The target is a polymerase beta nucleotidyltransferase domain-containing protein from unclassified Halobacteriales, possibly just one domain of it: MPTMIAADADTPVDTEAVRSVLCDHPVEFAVLFGSAARGEFHGESDVDVGVVFESFRTVRAYRTAREELIADLMSATGRNEIDLVDLDDAEPSVARHALSDAVVLLGDTARLSDLRDRYRVDENDSEFRTRLDRALERAGS

The starting binder was a 115-residue nanobody: EVQLVESGGGLVQTGDSLRLSCAASGSTSGIRAMAWFRQAPGKQRELVARVYSSGHESYADFAKVRFTISRDTAKQTVYLQMSSLRPEDTAVYYCAVRKGGEYYWGQGTQVTVSS

Predicted complex (target, then binder):
Amino acid sequence: MPTMIAADADTPVDTEAVRSVLCDHPVEFAVLFGSAARGEFHGESDVDVGVVFESFRTVRAYRTAREELIADLMSATGRNEIDLVDLDDAEPSVARHALSDAVVLLGDTARLSDLRDRYRVDENDSEFRTRLDRALERAGS
Amino acid sequence: EVQLVESGGGLVQTGDSLRLSCAASGSTSGIRAMAWFRQAPGKQRELVARVYSSGHESYADFAKVRFTISRDTAKQTVYLQMSSLRPEDTAVYYCAVRKGGEYYWGQGTQVTVSS
Repeated sequence: MPTMIAADADTPVDTEAVRSVLCDHPVEFAVLFGSAARGEFHGESDVDVGVVFESFRTVRAYRTAREELIADLMSATGRNEIDLVDLDDAEPSVARHALSDAVVLLGDTARLSDLRDRYRVDENDSEFRTRLDRALERAGS
Repeated sequence: EVQLVESGGGLVQTGDSLRLSCAASGSTSGIRAMAWFRQAPGKQRELVARVYSSGHESYADFAKVRFTISRDTAKQTVYLQMSSLRPEDTAVYYCAVRKGGEYYWGQGTQVTVSS
């Protein structure tokens, strides 16, 4: 009889625990995204969280808040890796990915629509889109 | 377990200032935020101000101009400096800490502002 306690890595993300952690930190809005949001969470999948922080007066306070949030999320989920995206400061393609199948964990769901509108690709800005695509391909090399 | 002791409440007149104090003791490691809430008779408890372990401060809209939260980390004490008090500030003021996803509450201290 195999032990019943060896399945922690395959356990679905406890979204209530994640929400509880988020409430301890200066976060105005948060989403779960990636495989956990789609119900496809397996094995060593990262826990992907997008956040909007409150405005900070100093870089030091921001860095401390970010580090504390990541540490608490690791503890609450039992994961060694947390993918934390700052939705106000991310590259547009990263933010669009985080928002595509997002599940809201904290904050007003109308904020989700506003963020999606902010990061919508402008069809008339072809020069910017071309430069961005080249930059992303070079960063991957 | 965290214990919270508030002090500094009382009866004051419109326009007065008042400073509330709250000392945390016991199991204080892992506190992520210390806060003041208030509850007026017949109303829901509402946040006044919060200070995070990072040093970041946040305020309710009504408190932004007239109230200042501060923290003495060495003493595990949070303060609320209230200025230009008005009768609508009359409430029981509660100290709170946020740790491990849980709130820990003080017993509250009454602030009464007379006309």

The site combined an acidic helix end and loop on the target (Asp24, His25, Pro26), a second loop around Glu54 and Phe56, and a helix carrying Ala65, Glu68 and Asp72. At the start, the binder's CDR3 met target Ser20 and Asp24, its CDR2 lay across the loops and that helix, and Arg32 in its CDR1 formed salt bridges with target Glu68 and Asp72. Numbering is sequential along each chain, with no antibody scheme. All structures and binding calls here were predicted, and none was measured. Each variant was compared with the parent sequence, meaning the best design up to that point.

For the Ser53→Thr plus Gly100→Phe variant, the modelled interface bound about as well as before. In CDR2, threonine retained a hydroxyl and the hydrogen bond to target Glu68. In CDR3, phenylalanine only grazed target Asp24, as glycine had, so the ring found little to do. Neither mutation was kept.

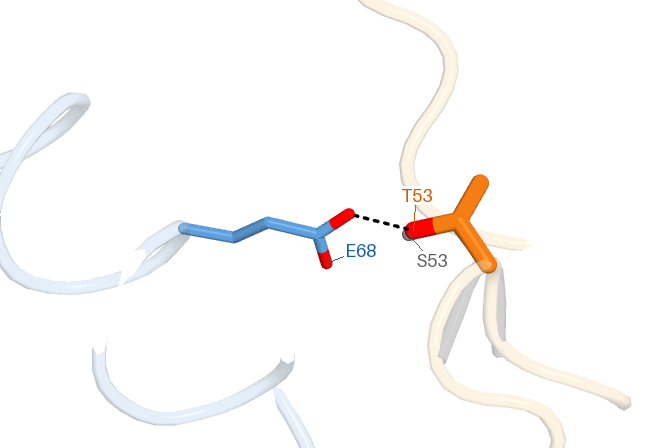
Ser53→Thr beside target Glu68, with the old side chain in gray, the new one in orange and the target in blue. Here and below, any dashes link polar atoms that lie close in one sampled model; the discussion ignores those that don't recur across predictions.

Incorporating Ser54→Gly and His56→Gly was predicted to reduce affinity sharply. In CDR2, Ser54 had rested against target Thr64 and Ala65. His56 had lain against target Pro26, Glu54 and Phe56, hydrogen bonding to Glu54 and the Ser55 backbone. The variant could not be placed reliably. Lost contacts and a floppier loop are both plausible causes, and neither mutation can be blamed alone.

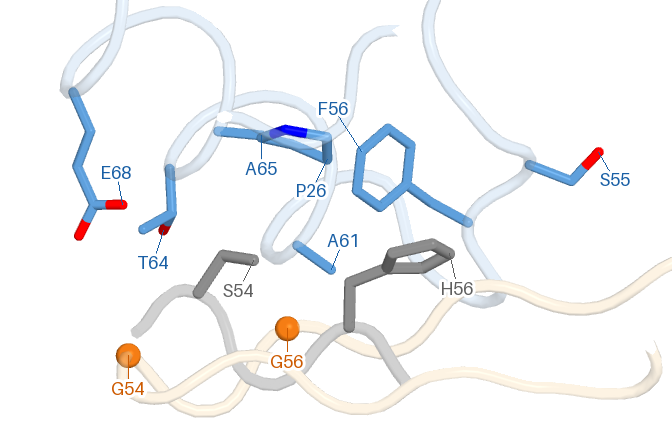
Ser54→Gly and His56→Gly among target Pro26, Ser55, Phe56, Thr64 and Ala65.

The Tyr52→Phe plus Arg98→Tyr variant showed far poorer predicted binding. Tyr52 in CDR2 had covered target His25 and Pro26, while Arg98 in CDR3 had made a salt bridge with target Asp24 and a hydrogen bond to the Ser20 backbone. No trustworthy complex emerged. Losing the positive charge is a reasonable suspect, though this pair did not isolate it.

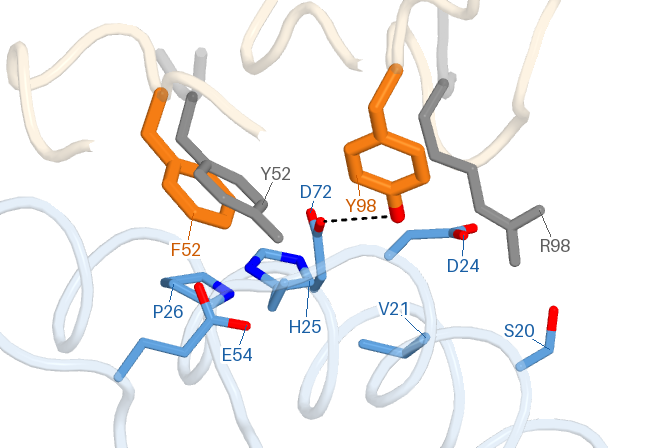
Tyr52→Phe and Arg98→Tyr with target Ser20, Asp24, His25 and Pro26.

The computed outcome of Ser54→Asn for engagement of the target was a large loss. Serine had sat against target Thr64 and Ala65, and with asparagine the binder had no convincing placement. In this parent's pose, there may have been too little room by the helix for a longer side chain.

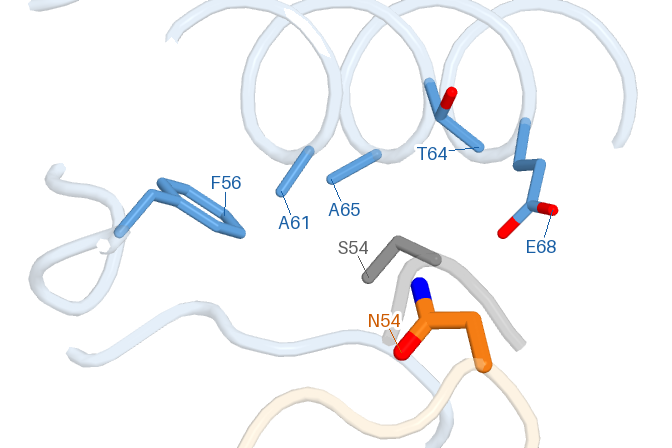
Ser54→Asn near target Ala61, Thr64, Ala65 and Glu68.

With Ser53→Gly, the modelled association seemed to deteriorate. The hydrogen bond to target Glu68 gave way to a glancing contact, and binder Arg32 also lost its salt bridge to that glutamate. Since threonine had been tolerated, the hydroxyl was probably the useful feature.

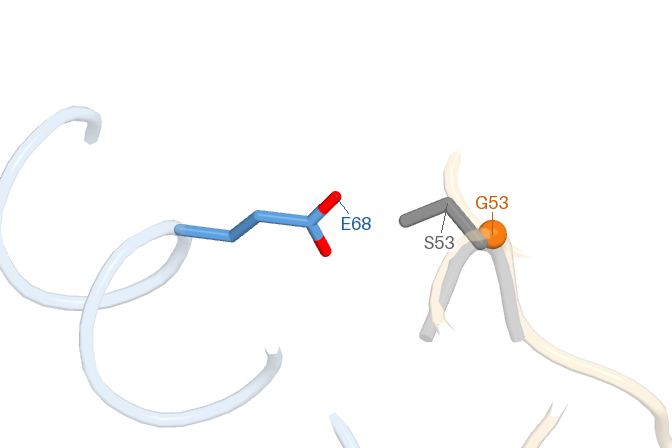
Ser53→Gly beside target Glu68.

The predicted grip of the Tyr52→Leu variant loosened greatly. The ring had lain on target His25 and Pro26, and the leucine variant found no dependable pose. Leucine is hydrophobic too, but it lacks the flat aromatic face that often suits histidine and proline rings.

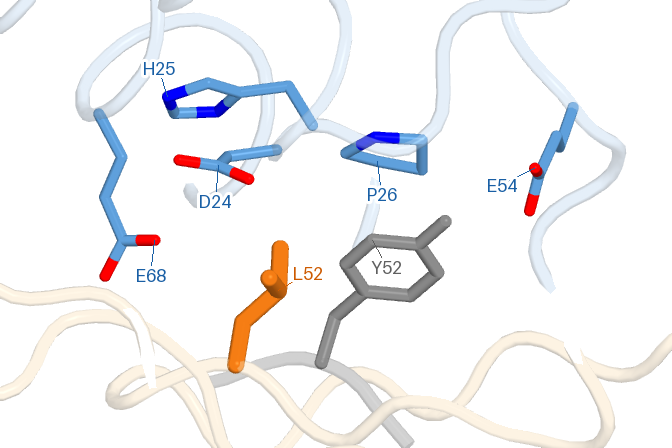
Tyr52→Leu near target Asp24, His25 and Pro26.

For the Ala33→Ile variant, the modelled interface bound better. Alanine, in CDR1, had made no consistent contact, whereas isoleucine reached target Asp24. Binder Arg50 also gained a salt bridge with target Glu54. The larger side chain probably filled a gap, and this variant became the parent sequence.

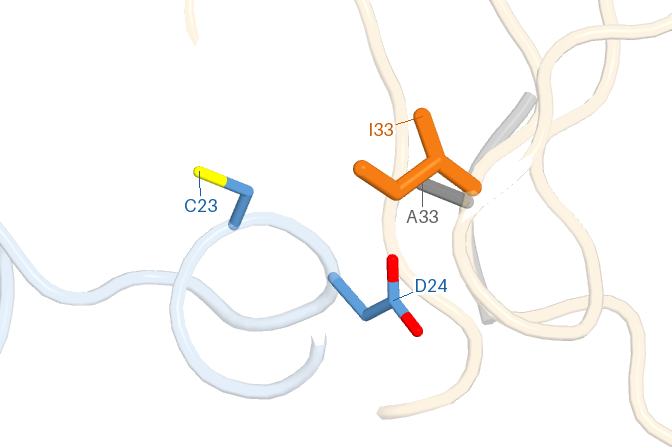
Ala33→Ile beside target Cys23 and Asp24.

Incorporating Gly101→Arg was predicted to reduce affinity. This CDR3 glycine had hydrogen bonded through its backbone to target Asp24. Arginine instead leaned on target Ser20 and formed a salt bridge with Glu16. The new charge pair apparently did not repay the lost backbone bond, so glycine stayed.

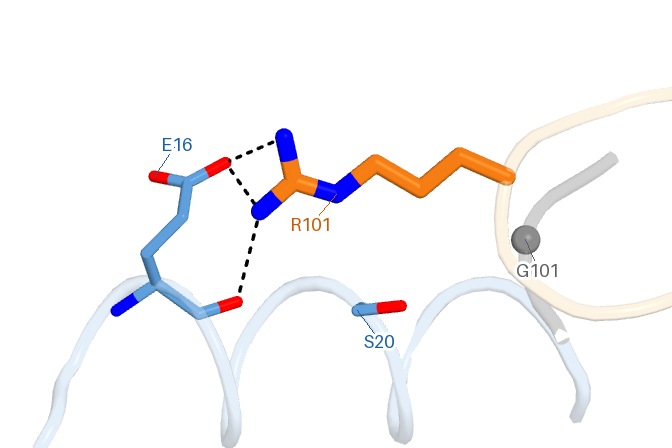
Gly101→Arg with target Glu16 and Ser20, the old binder laid onto the new pose.

The Tyr52→Ser variant showed far poorer predicted binding. In this parent, tyrosine spanned target Asp24, His25 and Pro26, and with serine the binder's position became uncertain. A small hydroxyl-bearing residue was no substitute, which again suggested that the ring mattered.

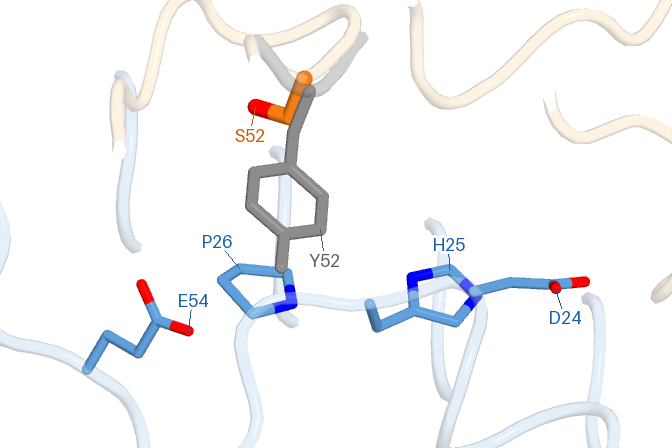
Tyr52→Ser laid onto the earlier design's pose, with target Asp24, His25, Pro26 and Glu54.

The computed outcome of Gly101→Lys for engagement of the target was a loss. Lysine touched target Ser20 but gave up the backbone hydrogen bond to Asp24, as arginine had. Glycine may allow a close approach or backbone shape that these long side chains prevent.

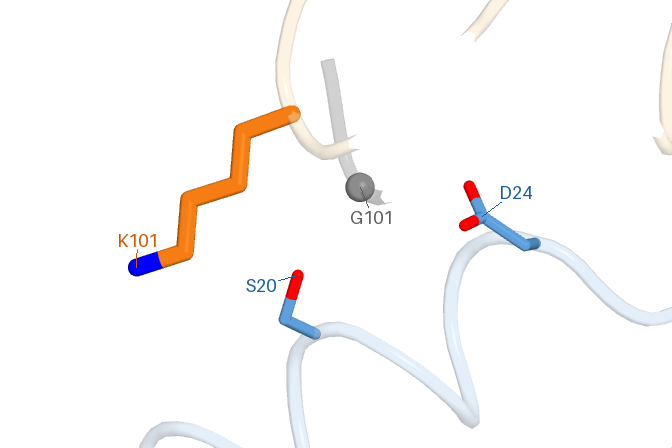
Gly101→Lys beside target Ser20 and Asp24.

With Arg98→Asn, the modelled association seemed to deteriorate severely. Arginine had paired with target Asp24, lain against Cys23 and bonded to the Ser20 backbone. The shorter, neutral asparagine managed only a hydrogen bond to Asp24. The salt bridges from binder Arg32 to target Glu68 and from binder Arg50 to target Glu54 also vanished, and new hydrogen bonds from binder Arg50 and Ser58 evidently did not compensate. Both reach and charge seemed to matter.

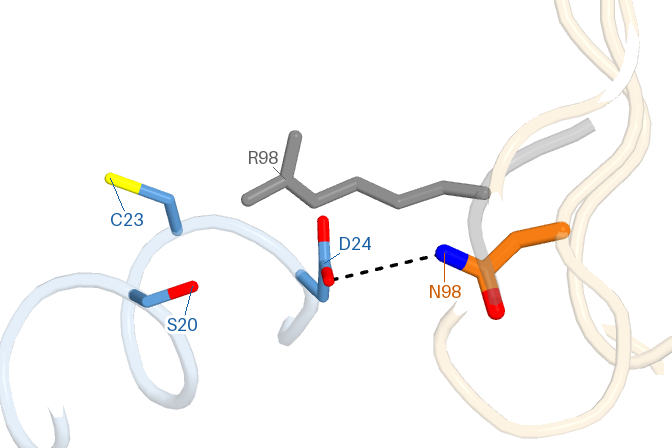
Arg98→Asn with target Ser20, Cys23 and Asp24.

The predicted grip of the Tyr52→Phe plus His56→Leu variant tightened. Phenylalanine kept the ring on target Asp24, His25 and Pro26. Leucine gave up histidine's hydrogen bonds but contacted a nonpolar patch of target Pro26, Phe56, Ala61 and Ala65, a natural match for it. The pose shifted, with binder Arg32 trading its salt bridges to target Glu68 and Asp72 for one to Asp24, and binder Leu47 and Ser58 gaining contacts with target Glu54. Both mutations entered the parent sequence.

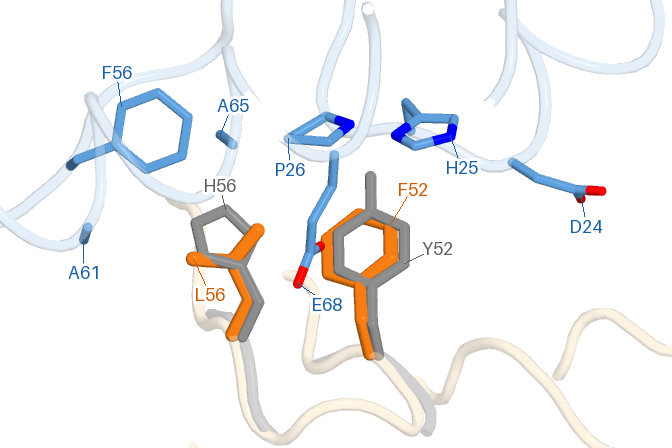
Tyr52→Phe and His56→Leu with target His25, Pro26, Phe56, Ala61 and Ala65, the old binder laid onto the new pose.

For the Phe52→Tyr variant, the modelled interface bound far worse. This reversion showed that phenylalanine mattered in its own right alongside Leu56. Tyrosine still covered target His25 and Pro26 and added a hydrogen bond to the His25 backbone, but no longer touched Asp24. Burying the hydroxyl may have been costly, though the contacts hardly explain so large a drop.

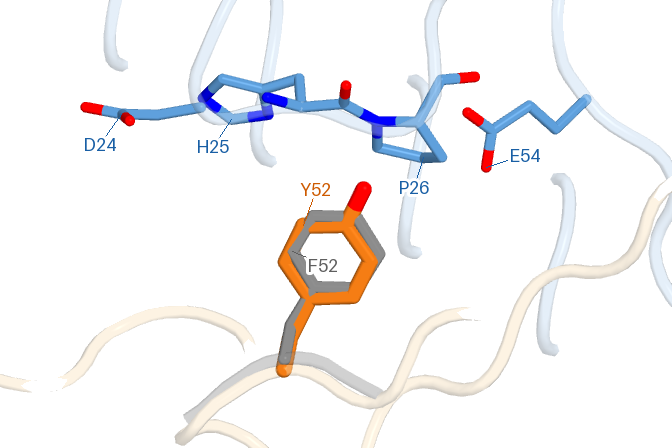
Phe52→Tyr with target Asp24, His25, Pro26 and Glu54.

Incorporating Arg32→Gln was predicted to leave affinity about the same. Arginine's salt bridge and packing with target Asp24 dwindled to a faint touch. That charge pair thus appeared dispensable, perhaps because binder Arg98 already served the same aspartate. The parent sequence kept Arg32.

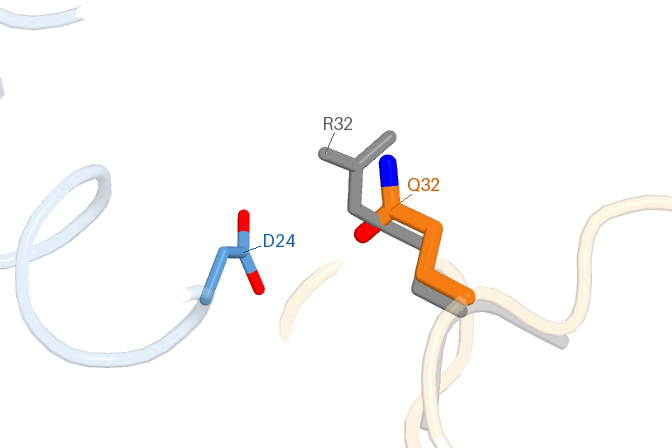
Arg32→Gln beside target Asp24.

The Ser58→Thr variant showed much poorer predicted binding. This CDR2 residue kept its hydrogen bond to target Glu54 and its contact with Phe56, and now reached Ser55 too. However, binder Leu47 came away from target Glu54, and binder Leu56 from target Pro26 and Phe56. The extra methyl group may have wedged the surfaces apart.

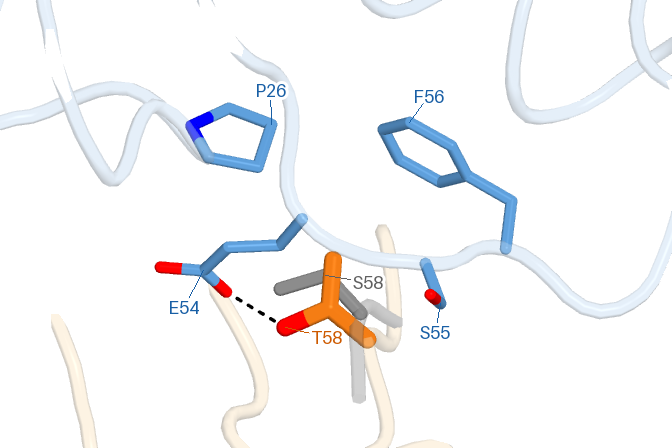
Ser58→Thr with target Pro26, Glu54, Ser55 and Phe56.

The computed outcome of Ile33→Trp for engagement of the target was an improvement. Tryptophan stayed against target Asp24 and added a hydrogen bond to the Cys23 backbone, which an indole NH can donate and isoleucine's side chain cannot. Binder Arg32 exchanged its salt bridge for hydrogen bonds to target His25 and the Asp24 backbone, and binder Arg98 gained one to the target's Ser20 backbone. Binder Leu56 lost target Pro26 and Phe56 here as well, so that loss alone was unlikely to explain the Thr58 result. Trp33 joined the parent sequence.

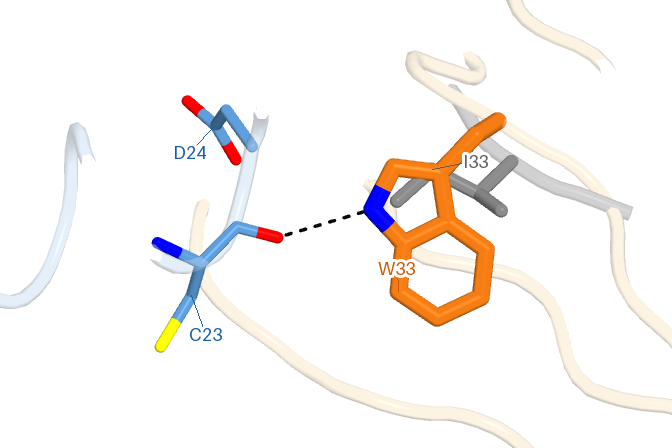
Ile33→Trp beside target Cys23 and Asp24.

With Phe52→Tyr in this new parent, the modelled association seemed to deteriorate. Both rings covered target His25 and Pro26, and tyrosine again bonded to the His25 backbone. The contacts did not reveal the cost, but an added hydrogen bond need not repay stripping water from a hydroxyl.

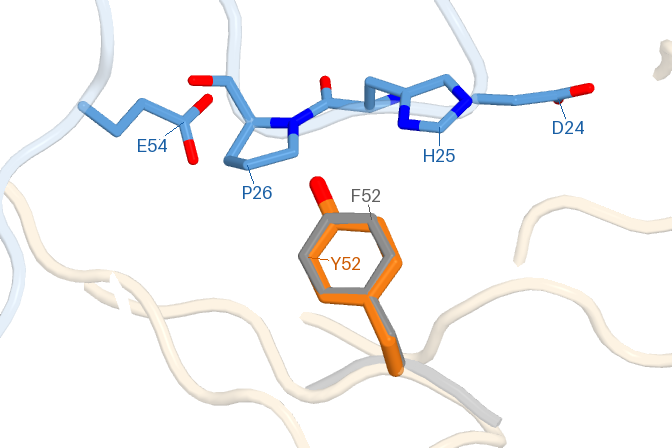
Phe52→Tyr near target Asp24, His25, Pro26 and Glu54.

The predicted grip of the Ser54→Asn variant neither tightened nor loosened appreciably. Serine had only brushed target Glu68, whereas asparagine hydrogen bonded to it, and binder Leu56 picked up target Thr64. The same mutation had been very damaging in the starting design, so the shifted pose may have made room for it. It was not carried forward.

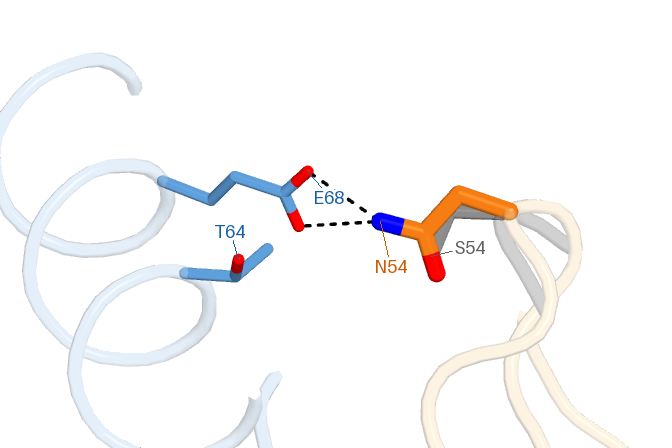
Ser54→Asn beside target Thr64 and Glu68.

The best design overall carried Ala33→Trp, Tyr52→Phe and His56→Leu: EVQLVESGGGLVQTGDSLRLSCAASGSTSGIRWMAWFRQAPGKQRELVARVFSSGLESYADFAKVRFTISRDTAKQTVYLQMSSLRPEDTAVYYCAVRKGGEYYWGQGTQVTVSS

It was predicted to bind far better than the start, with a confidently modelled interface. Beyond the contacts already described, binder Tyr59 and framework residues Asp61, Lys64, Phe67 and Thr68 hydrogen bonded along the target's Ser55 to Arg57 loop, and binder Tyr103 rested on target Cys23. None of these was tested by mutation.

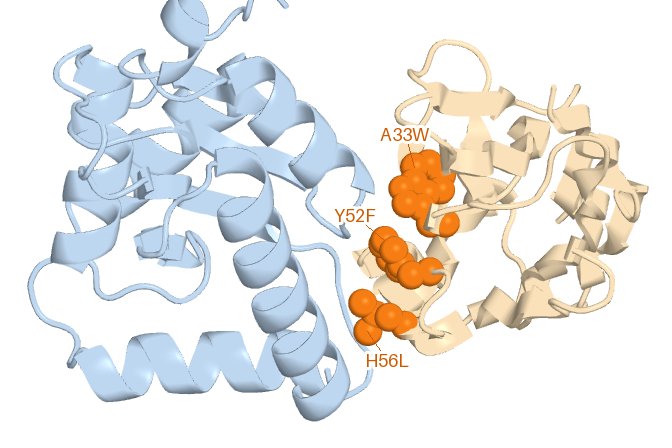
The final complex, with the target in pale blue, the binder in pale orange and the side chains that differ from the start as orange spheres.

For this target, the predictions favored a binder that closely surrounds the stretch from Cys23 to Pro26. On the binder, that meant a large residue at 33, with tryptophan the best tried, and an aromatic ring at 52, preferably phenylalanine once Leu56 was present. It also meant Arg98 to pair with target Asp24, and glycine at 101. On the other side of the site, they favored a small serine at binder position 58 beside target Glu54, and leucine at 56 against target Ala61 and Ala65, although leucine was only introduced together with Phe52.

The predictions disfavored leucine or serine at binder position 52, removing Arg98, long basic residues at 101 and threonine at 58. In the starting pose, they also disfavored trimming CDR2 contact residues to glycine. Binder positions 32 and 54 tolerated the polar swaps tried after the pose shifted, but position 54 had not done so before, so a mutation is worth rechecking whenever the binder moves.